The target is a phage protein with this sequence: MEFNEFKDRAYFFQYINKGPYPDEEEKMKLYSCFCKIYNPSMKDREILKATESKSGLTIIVRSSKTEYLPQTNHLVKIDRGSYSDKLFNIEEIRIDTPDIGYNTVVLSEK

The starting antibody Fv, with heavy (H:) and light (L:) chains each numbered sequentially, is: VH: QVQLVQSGAEVKKPGASVKVSCKAFGYTFTDYDIHWVRQAPGQGLEWVGWIIPGLGDTNYAQKFQGRVTMTRDTSISTAYMELSRLRSDDTAVYYCARLNDDIGAFDIWGQGTMVTVSS VL: DIQMTQSPSSVSASVGDRVTIACRASESIRTVLNWYQQRPGKAPQLLIYAASKLQSGVPSRFSGSGSGTDFTLTINSLQPEDFATYYCQQSYTEPVTFGGGTKLEIK

Here is the predicted structure of the unmutated complex.
Amino acid sequence: MEFNEFKDRAYFFQYINKGPYPDEEEKMKLYSCFCKIYNPSMKDREILKATESKSGLTIIVRSSKTEYLPQTNHLVKIDRGSYSDKLFNIEEIRIDTPDIGYNTVVLSEK
Amino acid sequence: QVQLVQSGAEVKKPGASVKVSCKAFGYTFTDYDIHWVRQAPGQGLEWVGWIIPGLGDTNYAQKFQGRVTMTRDTSISTAYMELSRLRSDDTAVYYCARLNDDIGAFDIWGQGTMVTVSS
Amino acid sequence: DIQMTQSPSSVSASVGDRVTIACRASESIRTVLNWYQQRPGKAPQLLIYAASKLQSGVPSRFSGSGSGTDFTLTINSLQPEDFATYYCQQSYTEPVTFGGGTKLEIK
């Protein structure tokens, strides 16, 4: 019915170097949760344009019960077929937006 | 009920490989990461790595890099851990455990699979 | 890597006693500290997550405290079924690491 249900999973990562060479970088999984997927709003498109991002996506997630909070240096994968092979940068995080207990995360395709 | 059921005990010779299975029941397999943890006889717990069933992505502890492969088959809700070039100090009980990201802990553990490596 | 140090390595106590087990991290892990109970021949079971939060179904005689680097598991009024090994575990960063365990023996 609604494409905006919390049906898809978002996975949050950080890459860290384990050695002096680029191919020794390791992906560290930070968190995962259900999300709602949206087309970027007018505000989100302005953010994406300012960073010269070619394509973007907006997700809404519930606030973590742990201490995890998304940060702009974290990366995202989404478990939906059309996005499952893509890696996203986080461009902006809006806390308790649209409502208390929910956060909005603006994504750009790497 | 929510549970993880592992394959039976294995006896292997040095240099062989072993593949342990971990089947999930009572929950949506692709919603939670699966970690593998081993315990040598009389010893503590040692983390081996994880797999994200929904993505297939993996990460392994440095000690096991190059010898361990984690895979899954989402159609039967089963995760696998394969350890190659076995040696006697790989003798241990191997556990799979479900990570619950909402609480940051392993809330469901398999019963363990004893792998014995002897000449 | 973050080293987790448990003390004591073993403790003998009587039914009804109060037992305290310590866990120290080599660097701050904030509150990302879990406690597991492992009975002989069984898989570990989650007791406490986020340093102080009791997992569903765990008796209230178990409690946890601490933040940063120093953490404590307390068992009030020890029962015969509490005879087990206890492990602390951090998942603040990878690799995930466990304490060496504390074996609780009943006198």

All structures, and every gain, loss or tie in binding, are computed rather than measured.

## Variant 1: L:Thr93Ile

L:Thr93Ile, in CDR-L3, is predicted to be harmless, with no clear gain. The threonine only grazes target Met28, whereas isoleucine settles against it. Elsewhere, H:Asn59 gains a hydrogen bond to the backbone of target Lys27, and L:Arg30 loses its packing against target Glu67. A closer hydrophobic contact need not improve the interface as a whole. The starting design remains the reference, the best design so far and the one on which the next mutation is made.

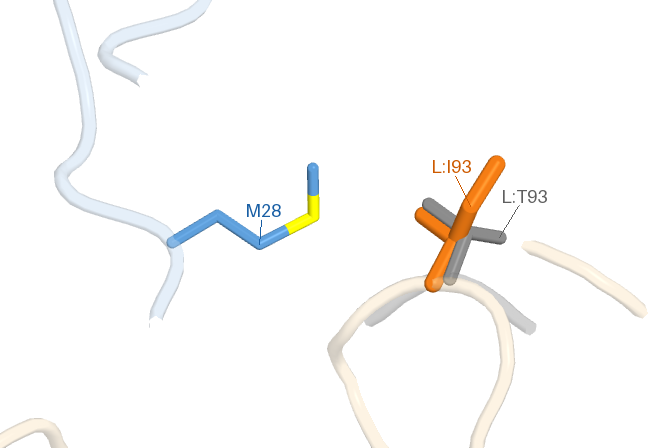
L:Thr93Ile beside target Met28, with the old side chain in gray, the new one in orange and the target in blue. Dashes in these pictures mark polar contacts in a single prediction; the text follows the consensus of the predictions, so the two can differ.

## Variant 2: H:Gly104Arg

In CDR-H3, H:Gly104Arg is predicted to strengthen binding. Glycine, having no side chain, scarcely reaches Thr66 in a target loop, while the long arginine lies against it. The hydrogen bond from H:Asn59 to the target Lys27 backbone appears here too, but it accompanied no gain in variant 1, so the arginine's reach is the likelier cause. This variant becomes the reference.

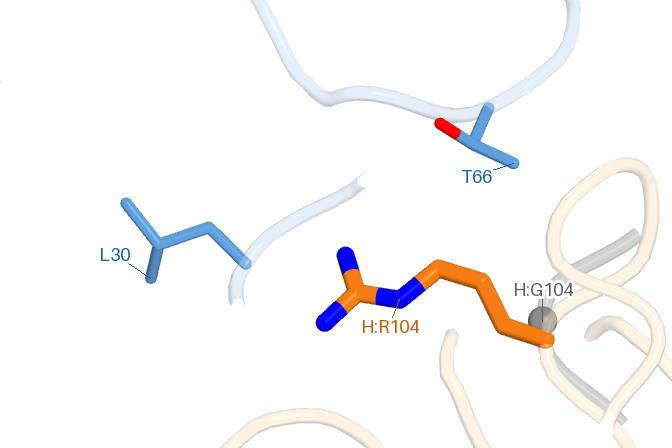
H:Gly104Arg with target Leu30 and Thr66.

## Variant 3: H:Asp102Trp

H:Asp102Trp, also in CDR-H3, is computed to be strongly unfavorable. The aspartate sits at the edge of contact with target Tyr31, Lys65 and Thr66. With tryptophan, the complex cannot be modelled reliably, so its contacts are unknown. The large ring may not fit, or the loop may need aspartate to hold its shape. Light contact does not guarantee spare room.

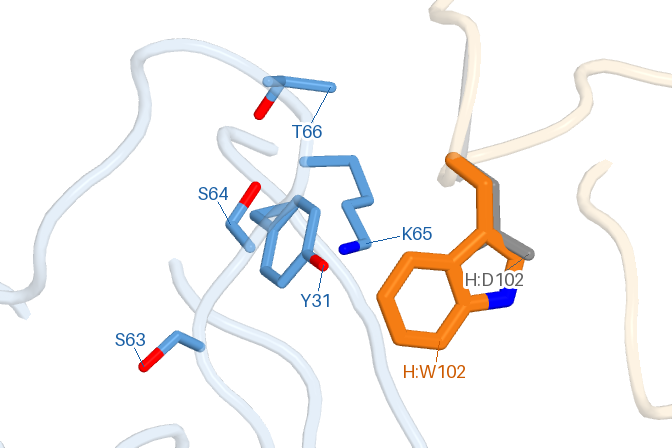
H:Asp102Trp laid onto the reference pose, near target Tyr31, Lys65 and Thr66.

## Variant 4: H:Arg104Gln

The H:Arg104Gln variant comes out far behind in the prediction. Arginine rests against target Thr66, but the glutamine version finds no dependable placement on the target. Glutamine is polar and flexible, yet shorter and uncharged, which suggests that length, positive charge or both matter here.

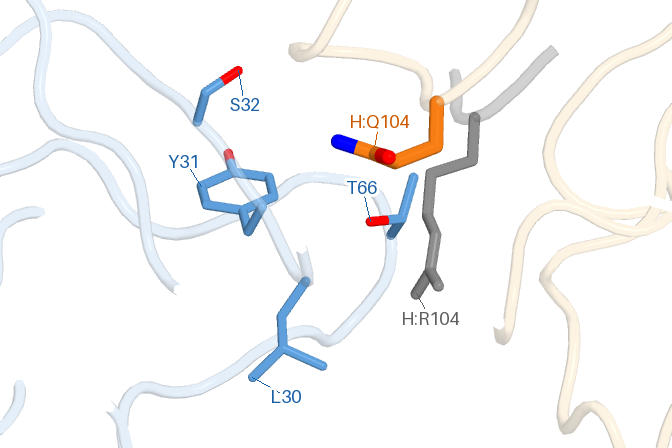
H:Arg104Gln with target Leu30, Tyr31, Ser32 and Thr66.

## Variant 5: H:Arg104Tyr

At the same position, H:Arg104Tyr is predicted to impair binding severely. No trustworthy structure emerges to show whether tyrosine could take over the contact with target Thr66. Bulk alone seems insufficient, since a rigid, neutral ring reproduces neither arginine's flexibility nor its charged tip. H:Arg104 stays.

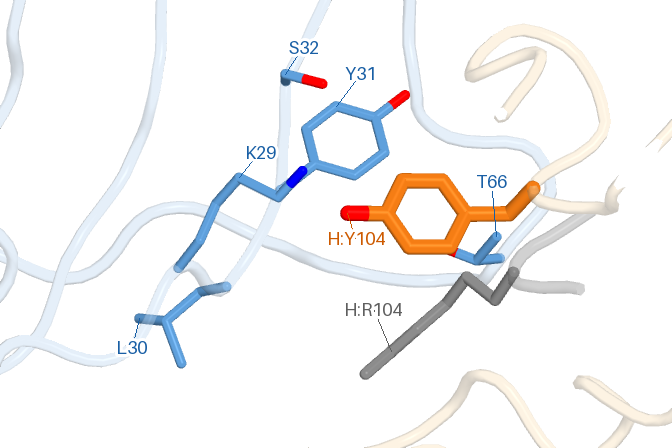
H:Arg104Tyr with target Lys29 through Ser32 and Thr66.

## Variant 6: H:Gly54Lys

H:Gly54Lys, in CDR-H2, is predicted to weaken binding. Glycine lightly brushes target Tyr11 and Asp79. Lysine leans against Asp79 without forming a salt bridge, and the backbone hydrogen bond from H:Thr30 to target Tyr11 disappears. A side chain here may nudge the neighboring loops out of place, a cost that an opposite charge nearby does not repay.

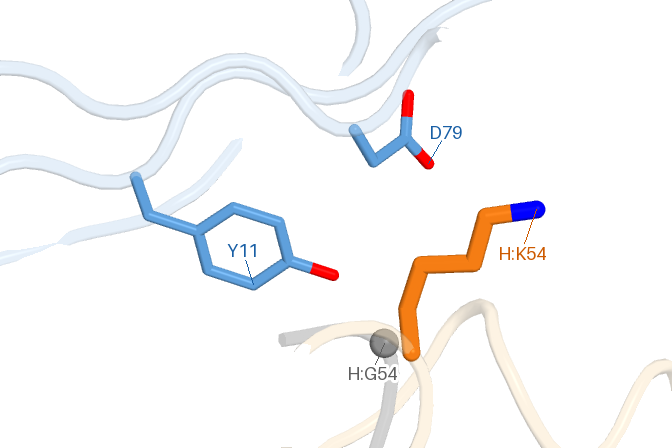
H:Gly54Lys with target Tyr11 and Asp79.

## Variant 7: H:Leu55Ser

One residue along CDR-H2, H:Leu55Ser is computed to be very unfavorable. Leucine nestles among target Tyr11, Phe13, Lys77 and Asp79, where aromatic rings and the lysine's carbon chain offer nonpolar surface. The serine variant's position on the target is uncertain. A small, polar side chain probably cannot cover this patch.

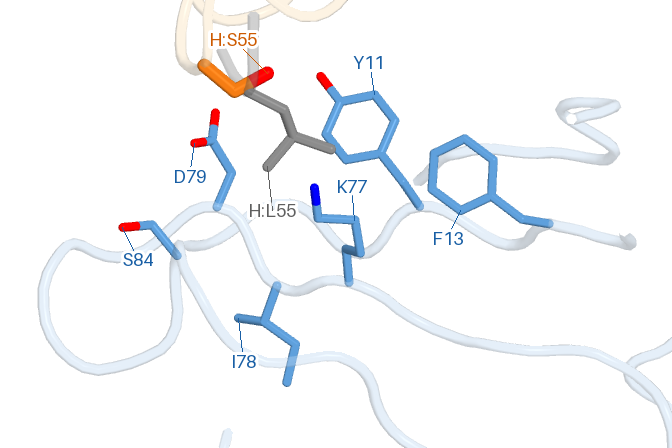
H:Leu55Ser among target Tyr11, Phe13, Lys77 and Asp79.

## Variant 8: L:Val32Leu

With L:Val32Leu in CDR-L1, the design comes out ahead in the prediction. Valine has no consistent contact with the target, while the longer leucine just reaches target Thr66. H:Arg104 also gains a hydrogen bond to the backbone of target Leu30. Because the leucine's own contact is so slight, the benefit may be indirect, perhaps through support of CDR-H3. The new reference carries H:Gly104Arg and L:Val32Leu.

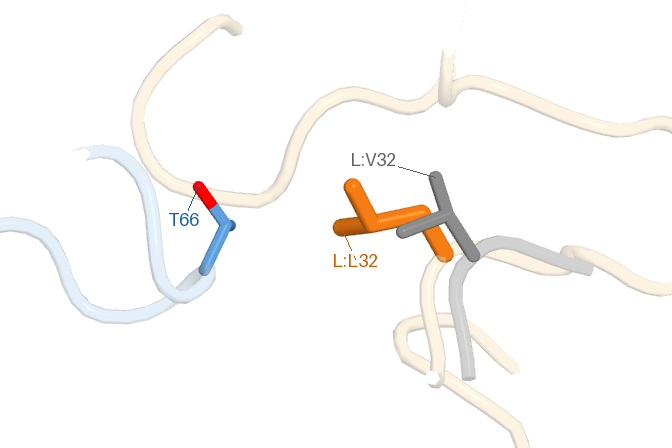
L:Val32Leu beside target Thr66.

## Variant 9: H:Asp57Asn

The CDR-H2 mutation H:Asp57Asn is predicted to be very harmful. Aspartate forms salt bridges with target Lys27 and Lys77, whereas asparagine keeps only a faint contact with Lys77. The two side chains are nearly the same size and shape, so the comparison points to the negative charge as the feature that counts.

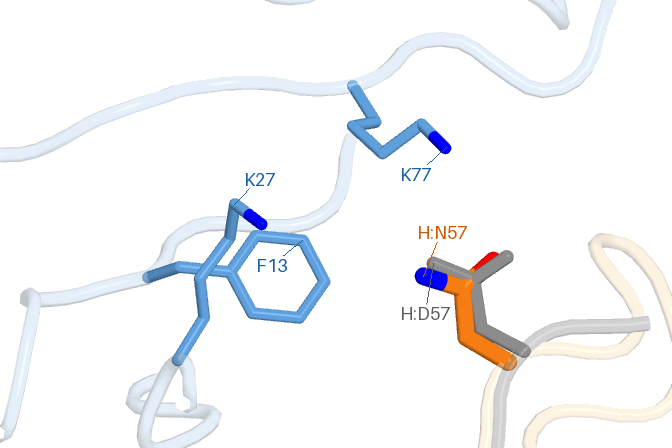
H:Asp57Asn with target Phe13, Lys27 and Lys77.

## Variant 10: H:Leu55Asn

H:Leu55Asn is predicted to weaken binding greatly. In the current reference, leucine fits against target Tyr11, Lys77, Asp79 and Ser84, and with asparagine no convincing bound arrangement is found. Asparagine is closer to leucine in size than serine is, so the result suggests that this site needs nonpolar character as well as volume.

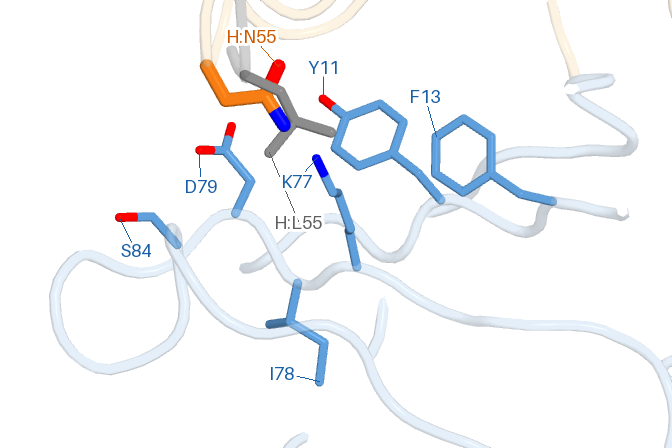
H:Leu55Asn among target Tyr11, Lys77, Asp79 and Ser84.

## Variant 11: H:Asp57Val

H:Asp57Val is computed to be unfavorable. The salt bridges to target Lys27 and Lys77 vanish again, and valine merely skims Lys77. The setback is smaller than with asparagine, a difference the contacts do not explain. Both neutral replacements nevertheless support keeping an acid between these lysines.

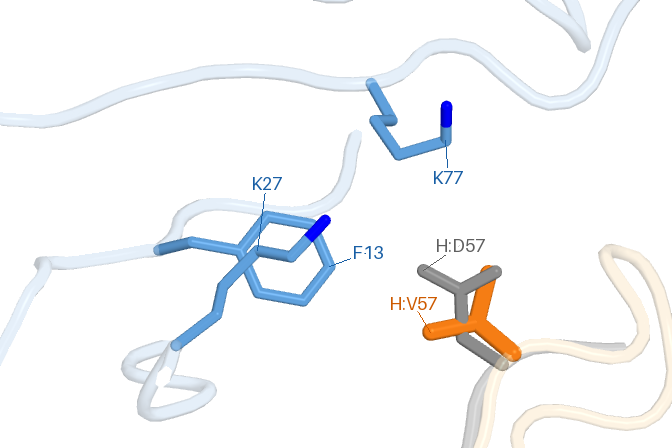
H:Asp57Val with target Phe13, Lys27 and Lys77.

## Variant 12: L:Lys53Trp

In CDR-L2, L:Lys53Trp is predicted to impair binding. The original lysine has a marginal contact with target Lys65, and tryptophan makes no lasting contact at all. Removing a positive charge near another might look attractive, but the large ring finds no partner on the target. These small contact changes leave the loss largely unexplained.

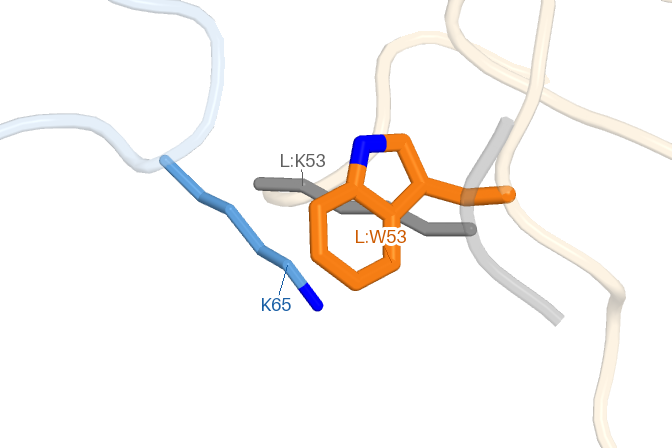
L:Lys53Trp with target Lys65.

## Variant 13: H:Asp31Trp

H:Asp31Trp, in CDR-H1, is computed to be neutral. Like aspartate, tryptophan lies against target Arg9 and Phe34 and makes a backbone hydrogen bond to Arg9. A main-chain bond can survive a change of side chain, which may explain the tolerance. L:Glu94 gains a hydrogen bond to the backbone of target Lys29, but with no overall advantage the mutation is not kept.

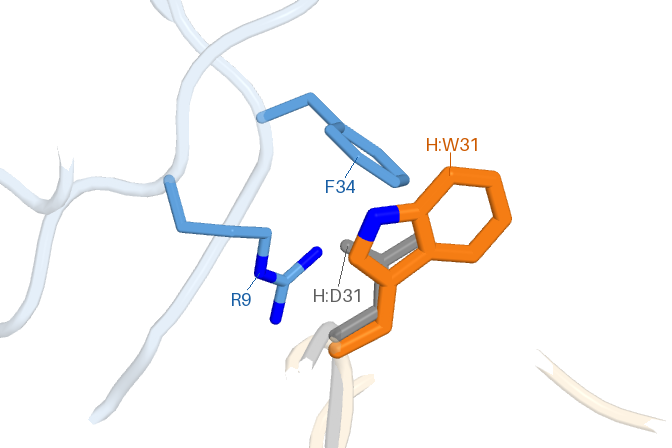
H:Asp31Trp with target Arg9 and Phe34.

## Variant 14: H:Asn59Lys

H:Asn59Lys, in CDR-H2, is predicted to improve binding. In the reference, asparagine is only loosely in touch with target Glu26 and Lys27. Lysine extends along Glu26, forms a salt bridge with it and donates a hydrogen bond to the Lys27 backbone. Its length and charge appear well matched to this acidic spot on a target strand.

Elsewhere, L:Glu94 gains a hydrogen bond to the target Lys29 backbone, while H:Arg104 loses its bond to target Leu30. H:Asn59Lys joins H:Gly104Arg and L:Val32Leu in the reference.

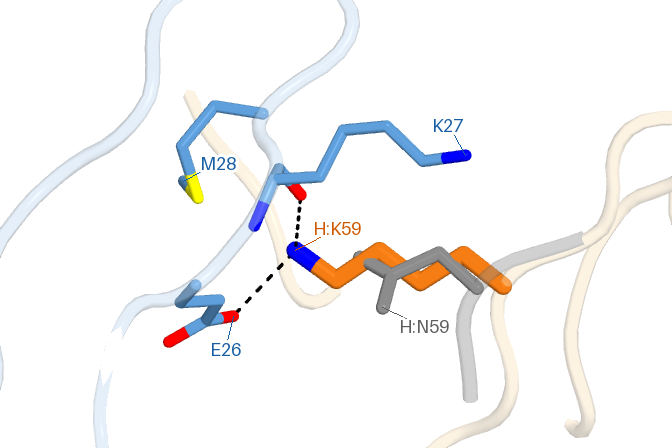
H:Asn59Lys with target Glu26, Lys27 and Met28.

## Variant 15: H:Gly54Glu

The H:Gly54Glu variant falls far behind in the prediction. Where glycine hardly meets target Asp79, glutamate presses against it, bringing like charges together. H:Thr30 loses its backbone hydrogen bond to target Tyr11, and packing is lost between H:Leu55 and target Asp79 and between H:Asp57 and target Lys77. Lysine at this position cost the same hydrogen bond, so crowding probably hurts in both cases, with repulsion adding to the penalty for glutamate.

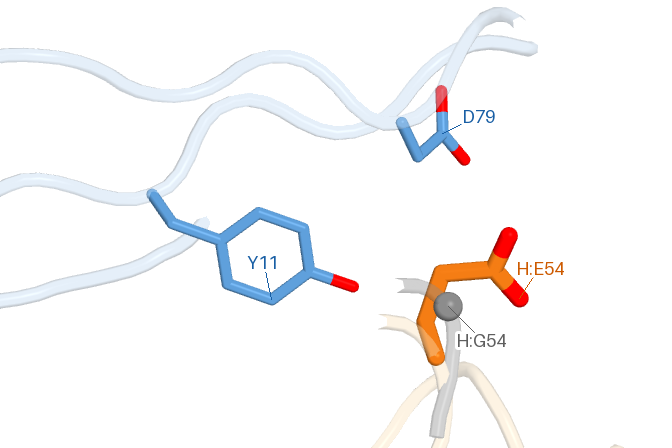
H:Gly54Glu with target Tyr11 and Asp79.

## Variant 16: H:Asp101Lys

Reversing a CDR-H3 charge with H:Asp101Lys is predicted to be highly harmful. Aspartate forms a salt bridge with target Lys29, sits against target Tyr31 and Ser32, and hydrogen bonds to both the side chain and the backbone of Ser32. The lysine variant yields no reliable model of the complex. Its amine would presumably repel Lys29 and could not accept hydrogen bonds as the carboxylate does.

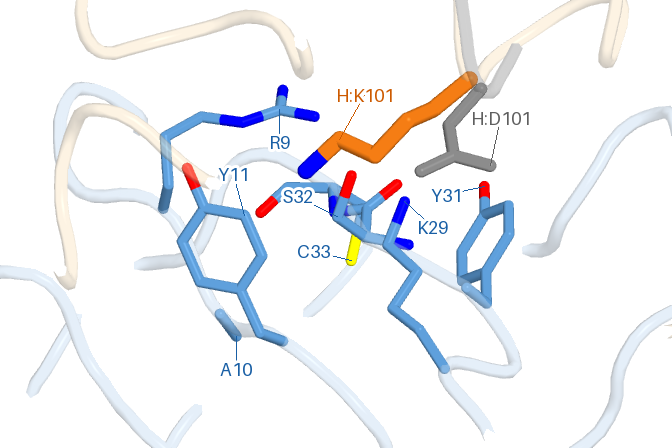
H:Asp101Lys laid onto the reference pose, near target Lys29, Tyr31 and Ser32.

## Variant 17: L:Leu32Phe

L:Leu32Phe comes out level with the reference in the prediction. Phenylalanine, like leucine, makes only glancing contact with target Thr66, and the hydrogen bond from L:Glu94 to the target Lys29 backbone is lost. The position seems to accept a larger hydrophobic residue without profiting from it, so leucine is retained.

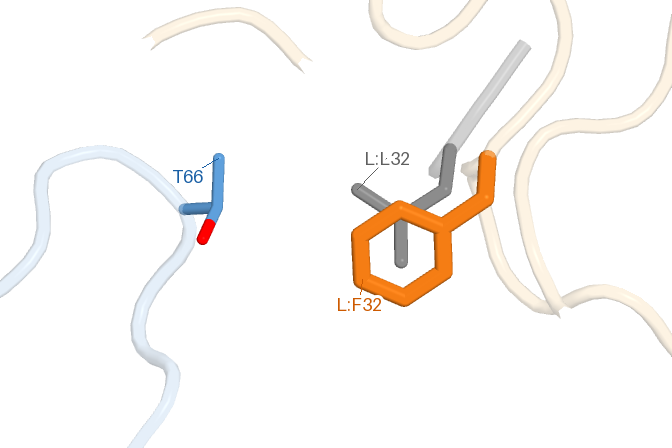
L:Leu32Phe beside target Thr66.

## Variant 18: H:Leu55Ser

Tried again, now alongside L:Leu32 and H:Lys59, H:Leu55Ser is predicted to weaken binding sharply. This time the contacts can be read: leucine meets target Tyr11, Lys77, Asp79 and Ser84, and serine holds on to none of them. H:Thr30 also loses its hydrogen bond to target Tyr11, and H:Asp57 its packing against target Lys77, although H:Arg104 regains its bond to the target Leu30 backbone. The leucine appears to steady its neighbors as well as cover its own patch, and it stays.

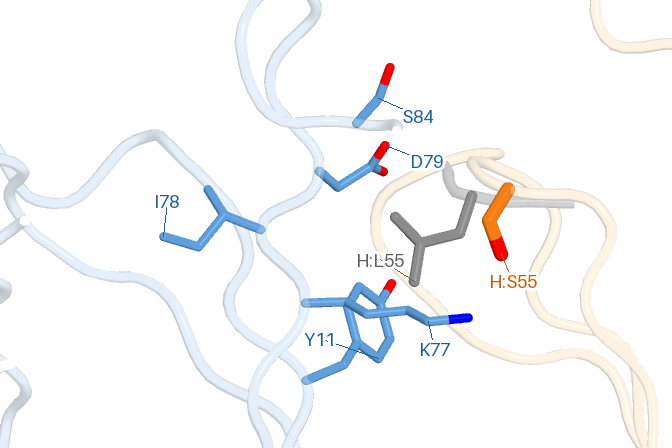
H:Leu55Ser among target Tyr11, Lys77, Asp79 and Ser84.

## The resulting design

The best design overall is variant 14, which combines H:Asn59Lys, H:Gly104Arg and L:Val32Leu. It comes out far ahead of the starting antibody in the prediction, and its interface is modelled with confidence.

Its sequence is: VH: QVQLVQSGAEVKKPGASVKVSCKAFGYTFTDYDIHWVRQAPGQGLEWVGWIIPGLGDTKYAQKFQGRVTMTRDTSISTAYMELSRLRSDDTAVYYCARLNDDIRAFDIWGQGTMVTVSS VL: DIQMTQSPSSVSASVGDRVTIACRASESIRTLLNWYQQRPGKAPQLLIYAASKLQSGVPSRFSGSGSGTDFTLTINSLQPEDFATYYCQQSYTEPVTFGGGTKLEIK

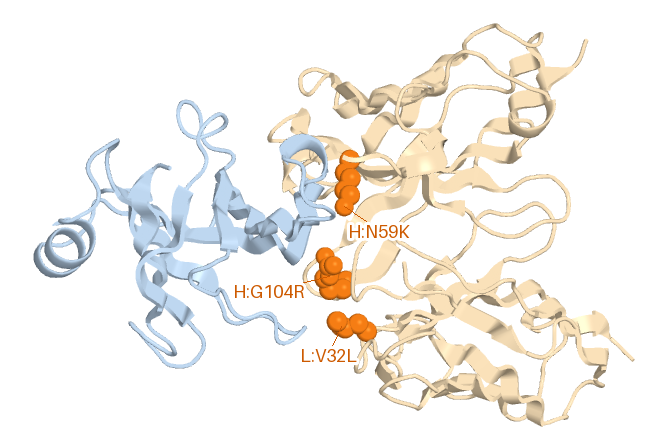
The whole final complex, with the target in pale blue, the binder in pale orange and the side chains that differ from the start as orange spheres.

## What this target wants from a binder

The predictions favor a binder that complements the charges along the target's strands, mainly through the heavy chain. That means an acid at H:57 for target Lys27 and Lys77, an acid at H:101 for target Lys29 and Ser32, and a long basic side chain at H:59 for target Glu26. H:Asp33 and H:Trp50 also engage target Lys29, and H:Ile52 meets target Tyr11 and Phe13, though no variant tests these three.

Shape matters alongside charge. The models favor hydrophobic leucine at H:55 against the patch around target Tyr11, with glycine next to it at H:54. Near target Thr66, they prefer leucine or phenylalanine at L:32 and arginine at H:104, even though that arginine ends up close to the like-charged target Lys29. H:31 and L:93 accept the hydrophobic replacements tried without gaining from them.

The predictions argue against neutralizing H:Asp57, reversing the charge of H:Asp101, making H:55 polar, exchanging H:Arg104 for glutamine or tyrosine, and adding a long side chain at H:54, especially an acidic one beside target Asp79. They also disfavor tryptophan at H:102 and L:53. The computed gains come from lengthening selected side chains that fall just short of the target, while leaving the existing salt bridges and the hydrophobic contact at H:55 intact.